The target is a PPOX class F420-dependent enzyme from a Gammaproteobacteria bacterium.

Target sequence: MLLPNEKYLSLRTFRKSGAGVDTPVWFASDYNKKLYIFSAGNAGKIKRLRNSSKSEVTRCDFKGGSLGKWLNCQAFLVEDPAEAERAHSLLISKYGWSMLLTDILSKITGRFPRRIYIRVEL

Starting binder: DEDEEEALVALLKAIAKVLKKKVSKKELKDIVVPVIFPFVSDDDDDPKKIRKKVERLVPKMNPLIDRIYSQ

Modelled complex:
């Protein structure tokens, strides 16, 4: 898995027009051809993924730059609560205290109950 | 949005203060900067606008972290 050691991923999702929208995200690999991402439920990437699972990913820096080669993939919204729990655990394992602090901020800002996890299939 | 940015900065400062005895100054920077990142990257904005938001917020966080550790 070429991407697991990268800290950030740029996720490209597509508008109905076919135009790509690139968003830098945290991600965690399950080391079984899947990557997990999380997002606020009202984010644009969630709306676009409800319309189309077509996606592309590459590594990026925390500013969304320093891009690598884009890889075609499919991304799906995680609906199973058990899978969401596994995704959350993988993100905690990768990002440690940073994920815990993000969870606290999400709870304070009301984003935690509306959080949606995304499964990227490479 | 200036009000959202100030609220996040104040919250991260409070969290950093609570955690300062358990982590180094360098580790605190590694924690605080990534915590801001998911909140600015969850926008439907152009990636260049997201980058500008991150670049604007990061310099505000470093002086706050340094001030906490200078106490």
């Amino acid at each position: 898995m070429l991407l697991p050691n990268e800290k950030y991923l740029s996720l490209r999702t597509f508008r109905k027009s076919g135009a790509g929208v690139d968003t830098p995200v945290w991600f965690a690999s399950d080391y079984n051809k899947k990557l997990y991402i999380f997002s606020a439920g009202n984010a644009g990437k969630i709306k676009r993924l409800r319309n189309s699972s077509k996606s592309e990913v590459t590594r990026c820096d925390f500013k969304g730059g320093s891009l690598g080669k884009w890889l075609n993939c499919q991304a799906f919204l995680v609906e199973d609560p058990a899978e969401a729990e596994r995704a959350h655990s993988l993100l905690i394992s990768k990002y440690g205290w940073s994920m815990l602090l993000t969870d606290i901020l999400s709870k304070i800002t009301g984003r935690f109950p509306r959080r949606i996890y995304i499964r990227v299939e490479l | 949005d200036e009000d959202e940015e100030e609220a996040l900065v104040a919250l991260l400062k409070a969290i950093a203060k609570v955690l300062k005895k358990k982590v180094s100054k360098k580790e605190l920077k590694d924690i605080v900067v990534p915590v801001i990142f998911p909140f600015v990257s969850d926008d439907d904005d152009d990636p260049k606008k997201i980058r500008k938001k991150v670049e604007r917020l990061v310099p505000k966080m470093n002086p706050l972290i340094d001030r906490i550790y200078s106490q």

Every structure and outcome here is a computational prediction, not an experimental measurement.

Round 1 makes Val35→Tyr in the binder's second helix, where the valine packs against the target's Ser98 and Leu101. The substitution is predicted to reduce affinity. The variant has no reliable placement on the target, perhaps because a ring is too bulky against this helix. The starting binder remains the working design.

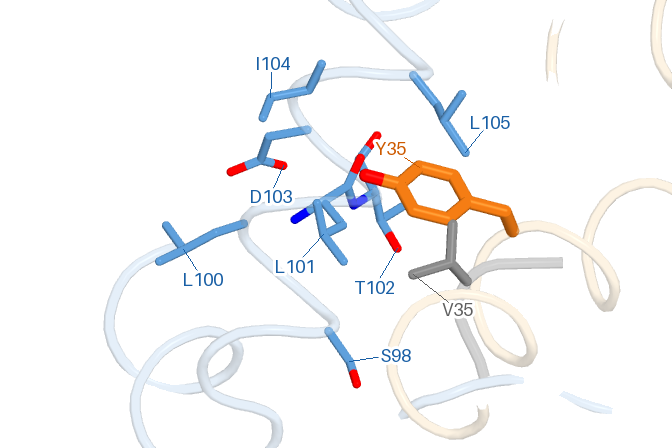
Val35→Tyr laid onto the earlier pose near target Ser98 and Leu101, with the old side chain gray, the new one orange and target residues blue. These views use one predicted model apiece and draw its polar contacts as dashes; the text goes by what most predictions agree on, which may be fewer bonds.

Round 2 tries Asp44→Trp, at a binder loop residue with no consistent target contact. The modelled outcome is a less stable complex, and the change is dropped. The binding mode is uncertain, and no lost contact at this position explains why.

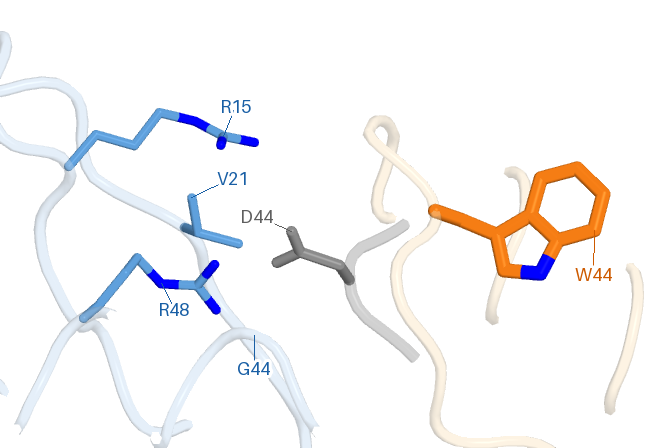
Asp44→Trp laid onto the earlier pose, with target Arg15, Val21 and Arg48.

Round 3 combines Leu11→Met/Leu19→Ala/Asp44→Asn/Ile50→Thr. The first-helix leucines rest on the target's Leu105 and Trp97 respectively, and Ile50, in the third helix, on its Pro24; Asp44 has no regular partner. Against the working design, the set likely loses on predicted binding. No clear pose emerges. Shrinking two hydrophobic side chains could be costly, but the changes cannot be separated.

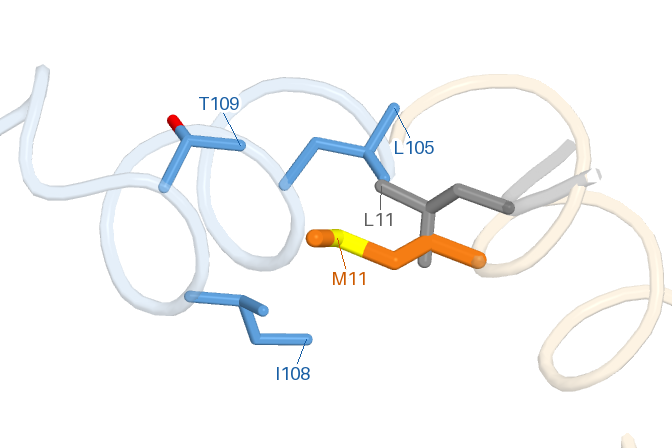
Leu11→Met with target Leu105, Ile108 and Thr109.

Round 4 pairs Ile15→Met/Pro47→Arg. Ile15 touches the target's Leu101, while Pro47, in the third helix, lies against its Asp22. The pair reduces computed affinity. Arginine beside an aspartate looks attractive, but there is no trustworthy pose to show a salt bridge, and either change could be responsible.

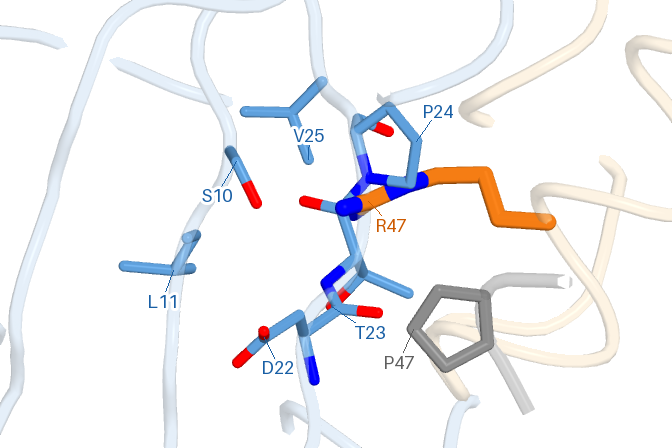
Pro47→Arg laid onto the earlier pose, with target Asp22, Thr23 and Pro24.

Round 5 makes Leu11→Tyr/Phe37→Gln. Leu11 meets the target's Leu105, and second-helix Phe37 covers its Tyr8, Pro24, Val25, Trp26 and Phe62. These changes are expected to destabilize the complex. The binder's position is unresolved. A polar amide may suit that greasy patch poorly, though the tyrosine could equally be the problem.

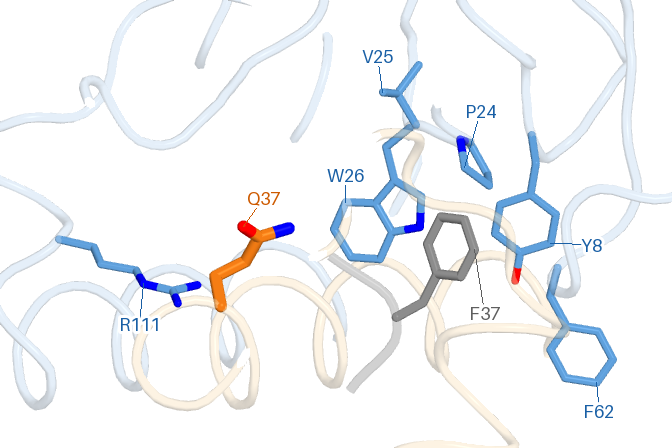
Phe37→Gln laid onto the earlier pose, with target Tyr8, Pro24, Trp26 and Phe62.

Round 6 tests Phe39→Met, replacing a second-helix ring that packs on the target's Leu105, Thr109 and Arg111. Compared with the working design, it likely loses on modelled binding. The variant cannot be placed with confidence. Methionine keeps the hydrophobicity, so the flat, rigid shape of the ring may be what matters.

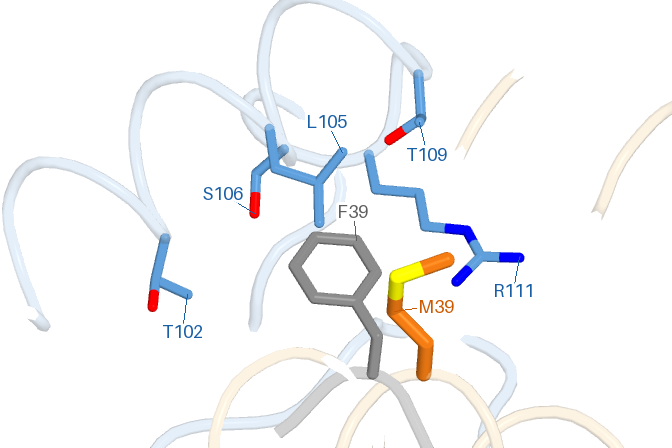
Phe39→Met with target Leu105, Thr109 and Arg111.

Round 7 tries Asp42→Leu, further along that helix, where the aspartate sits against the target's Ser39 and Ala40. Predicted affinity falls. The pose is again doubtful, but with the target's Lys45 and Arg111 nearby, the site plausibly prefers a carboxylate to a hydrocarbon.

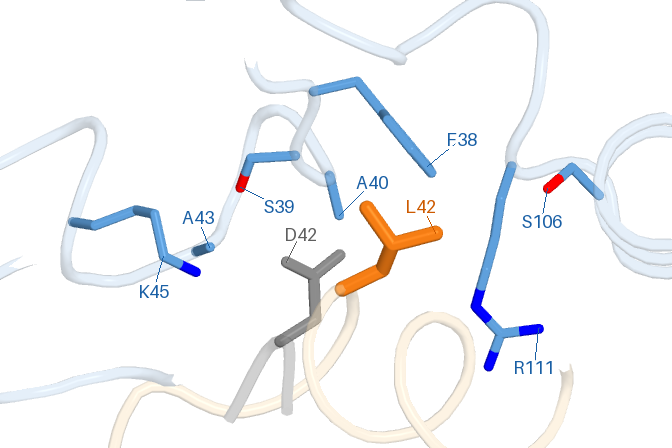
Asp42→Leu with target Ser39, Ala40, Lys45 and Arg111.

Round 8 joins Leu12→Ile/Pro47→Lys. First-helix Leu12 makes no lasting target contact, and Pro47 touches the target's Asp22. The computed result is a destabilized complex, with no dependable pose. Both basic replacements for Pro47 have now fared worse, which may mean the proline helps shape the start of its helix, but neither is tested alone.

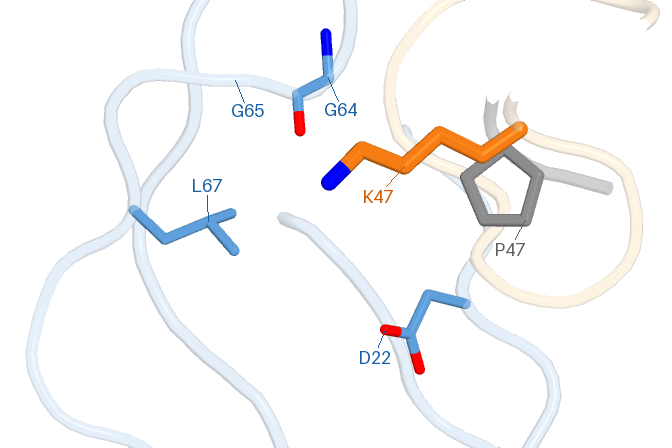
Pro47→Lys laid onto the earlier pose, with target Asp22, Gly64 and Gly65.

Round 9 brings Ile15→Phe/Ile31→Phe/Asp42→Leu/Asp44→Trp. Ile15 contacts the target's Leu101, second-helix Ile31 grazes its Ser98 and Leu101, Asp42 meets its Ser39 and Ala40, and Asp44 has no fixed partner. On predicted binding, the combination likely loses to the working design, which is still the starting binder. No convincing arrangement appears. The changes at 42 and 44 are each unfavorable alone, so this says little about the phenylalanines.

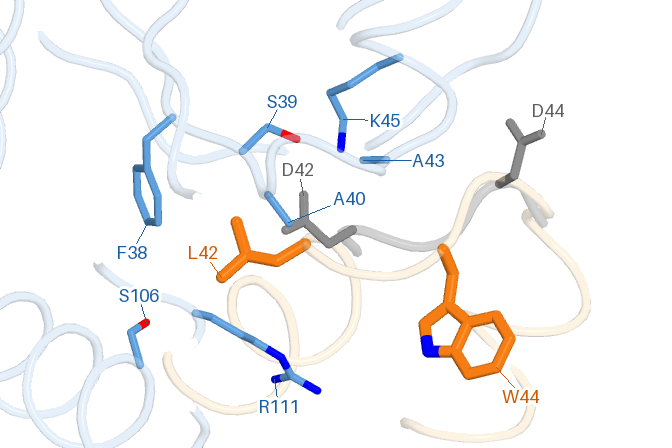
Asp42→Leu/Asp44→Trp with target Ser39, Ala40, Lys45 and Arg111.

Round 10 makes Asp1→Asn/Pro34→Asp. The binder's first residue has no stable target contact, and Pro34, in the second helix, packs on the target's Trp26. The pair enhances predicted affinity and is carried forward. Asp34 keeps the Trp26 contact and adds a salt bridge to the target's Lys7 and a hydrogen bond to its Ser98. Asn1 still finds no partner, so Asp34 is the likelier cause, although it is not isolated. The gain comes even though the binder's Pro47 leaves target Asp22, its Glu55 loses a salt bridge to target Lys63, and its Arg51 sits near that lysine's like charge.

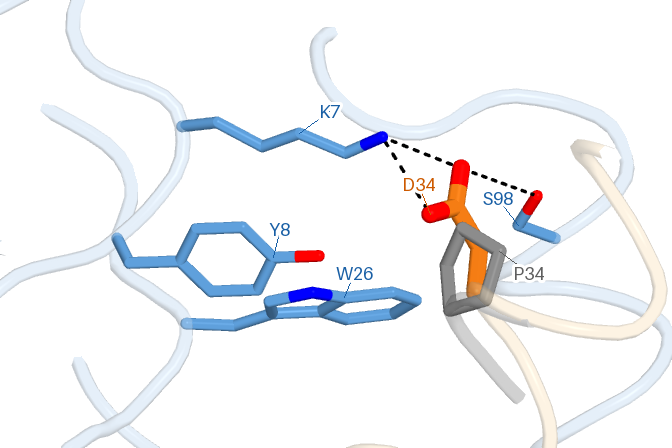
Pro34→Asp with target Lys7, Tyr8, Trp26 and Ser98.

Round 11 tests Phe37→Val, removing the ring that spans the target's Tyr8, Pro24, Val25, Trp26 and Phe62. In the model this greatly stabilizes the complex, and the variant becomes the working design. Valine retains only Tyr8, Pro24 and Phe62. Elsewhere, the binder's Lys22 and Ile31 reach target Trp97 and its Leu19 reaches target Leu101, while a few contacts lapse, including a salt bridge from binder Asp42 to target Arg111. A smaller side chain may let the binder seat itself better, and unlike the glutamine of round 5, this one stays hydrophobic.

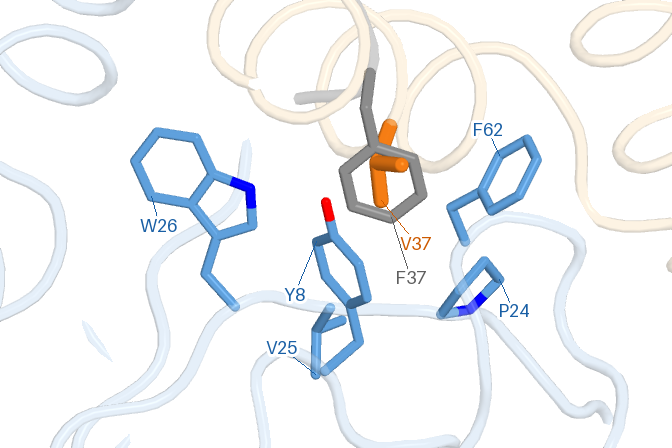
Phe37→Val with target Tyr8, Pro24, Val25, Trp26 and Phe62.

Round 12 tries Pro38→Gln, next along the helix, where the proline packs on the target's Trp26 and Phe38. Against the working design, it likely wins on computed binding, and it is kept. Glutamine holds both contacts and adds a hydrogen bond to the backbone of target Phe38, and the binder's Asp42 regains its salt bridge to target Arg111. The amide probably helps by satisfying a backbone group that proline cannot, and removing a proline may also relax the helix.

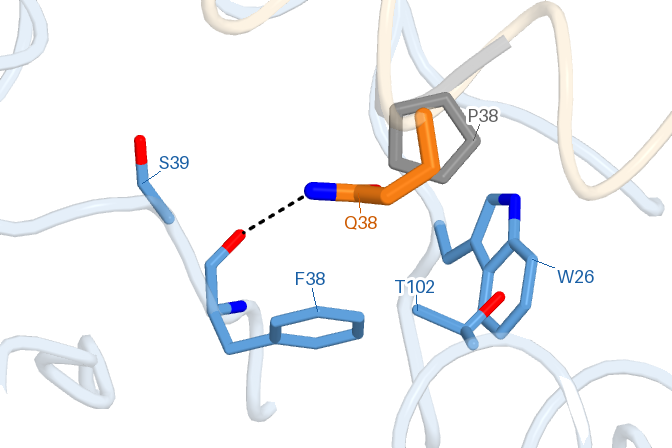
Pro38→Gln with target Trp26, Phe38, Ser39 and Thr102.

Round 13 combines Ile15→Ala/Lys22→Leu/Arg51→Ala/Glu55→Asp. In the first helix, Ile15 now touches the target's Leu101 and Leu105, and Lys22 its Trp97. In the third, Arg51 brushes target Lys63, with which Glu55 again forms a salt bridge. The set is predicted to enhance affinity and becomes the working design. Ala15 keeps only Leu101, Leu22 stays on Trp97, Ala51 remains marginal and Asp55 preserves the bridge. The binder's Glu4 picks up target Thr109 and Arg111, and its Leu8 meets target Leu105, though its Leu19 and Val23 each lose a contact. A reseated first helix, a greasier partner for the tryptophan and less positive charge beside Lys63 could all contribute, but none can be singled out.

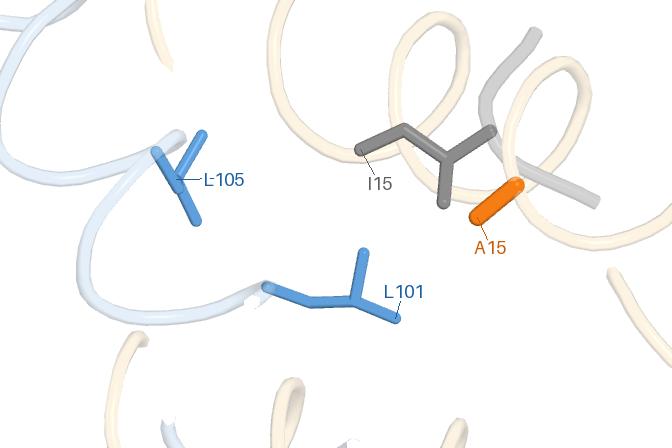
Ile15→Ala with target Leu101 and Leu105.

Round 14 makes Asp30→Glu, at a second-helix position that only skims the target's Lys7. The predicted stability of the complex is essentially unchanged, so Asp30 stays. Glutamate is just as peripheral, which suggests that the extra reach buys nothing.

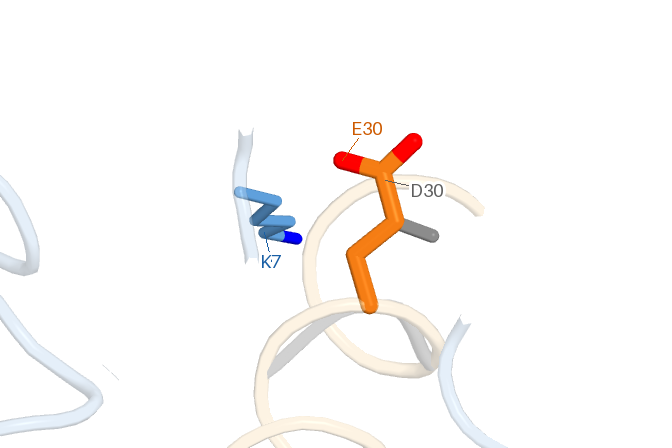
Asp30→Glu with target Lys7.

Round 15 brings Leu11→Val/Val33→His/Gln38→Leu/Asp45→Gly. Leu11 packs on the target's Ile104 and Leu105, and second-helix Val33 on its Phe62. Gln38 has its aromatic contacts and backbone hydrogen bond, while loop residue Asp45 touches target Val21 and pairs with target Arg48. In the prediction, this set likely loses to the working design by a wide margin, and it is discarded. Val11 trades Ile104 for Ile108, and His33 stays on Phe62. Leu38 adds packing on target Thr102 and Phe112 but gives up the hydrogen bond, and Gly45 forfeits the salt bridge. The binder's Asp42 also loses its hold on target Ser39 and Ala40. These losses may outweigh the new packing and the hydrogen bonds gained elsewhere, though no single change can be blamed.

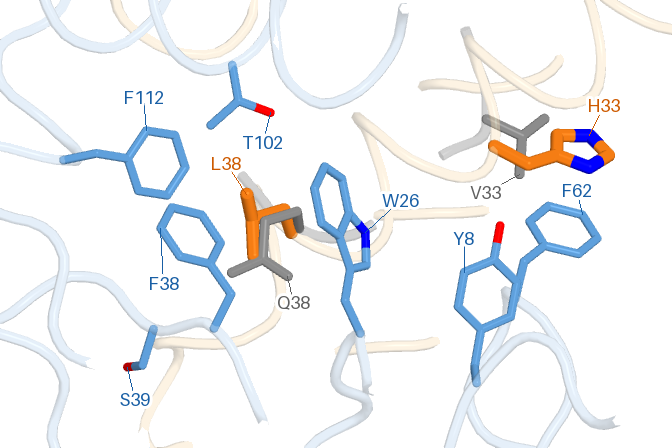
Gln38→Leu/Val33→His with target Trp26, Phe38, Phe62, Thr102 and Phe112.

Round 16 tests Asp55→Thr, replacing the side chain that packs against and forms a salt bridge with the target's Lys63. The substitution is about neutral for predicted affinity and is not adopted. Threonine hardly reaches the lysine, while the binder's Val58 gains contact with target Phe62. Either the bridge is worth little or the new packing offsets it.

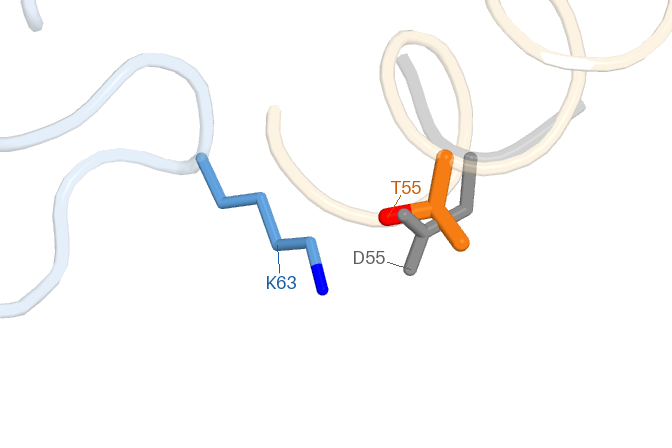
Asp55→Thr with target Lys63.

The best design overall is the one from round 13, which has a confidently modelled interface and is predicted to bind far better than the start. It carries Asp1→Asn/Ile15→Ala/Lys22→Leu/Pro34→Asp/Phe37→Val/Pro38→Gln/Arg51→Ala/Glu55→Asp.

Final binder: NEDEEEALVALLKAAAKVLKKLVSKKELKDIVVDVIVQFVSDDDDDPKKIAKKVDRLVPKMNPLIDRIYSQ

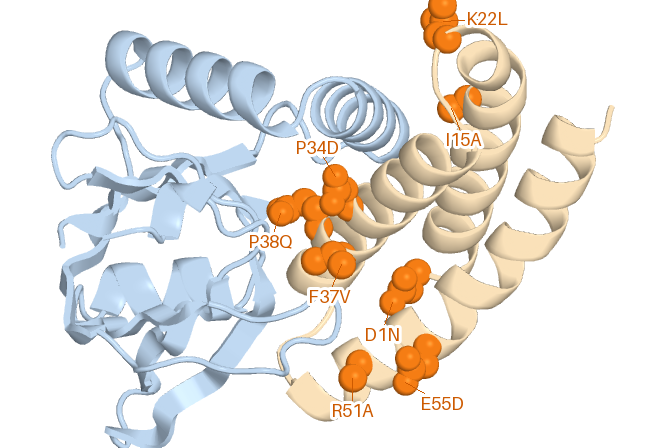
The whole final complex, with the target pale blue, the binder pale orange and the side chains that differ from the start as orange spheres.

The predictions favor a binder whose second helix carries the interface with closely fitted hydrophobic and polar groups. Position 37 wants a compact hydrophobe against the target's Tyr8, Pro24 and Phe62, and position 38 a glutamine that can bond to the backbone of target Phe38. Valine suits 35, and an aromatic ring suits 39, beside target Leu105 and Arg111. Acidic side chains are favored at 42, by target Ser39 and Arg111, and, on evidence from combined changes, at 34 and 45, facing target Lys7 and Arg48. The first helix offers aliphatic residues at 8, 11, 15, 19 and 22 to the target's Trp97, Leu101, Ile104 and Leu105, while positions 30 and 55 tolerate the swaps tried.

The predictions argue against large rings at 35, 37 and 44, methionine at 39 and leucine at 42. More tentatively, they disfavor replacing the binder's Leu11, putting a basic residue at 47, or trading polar anchors for extra hydrophobic contact.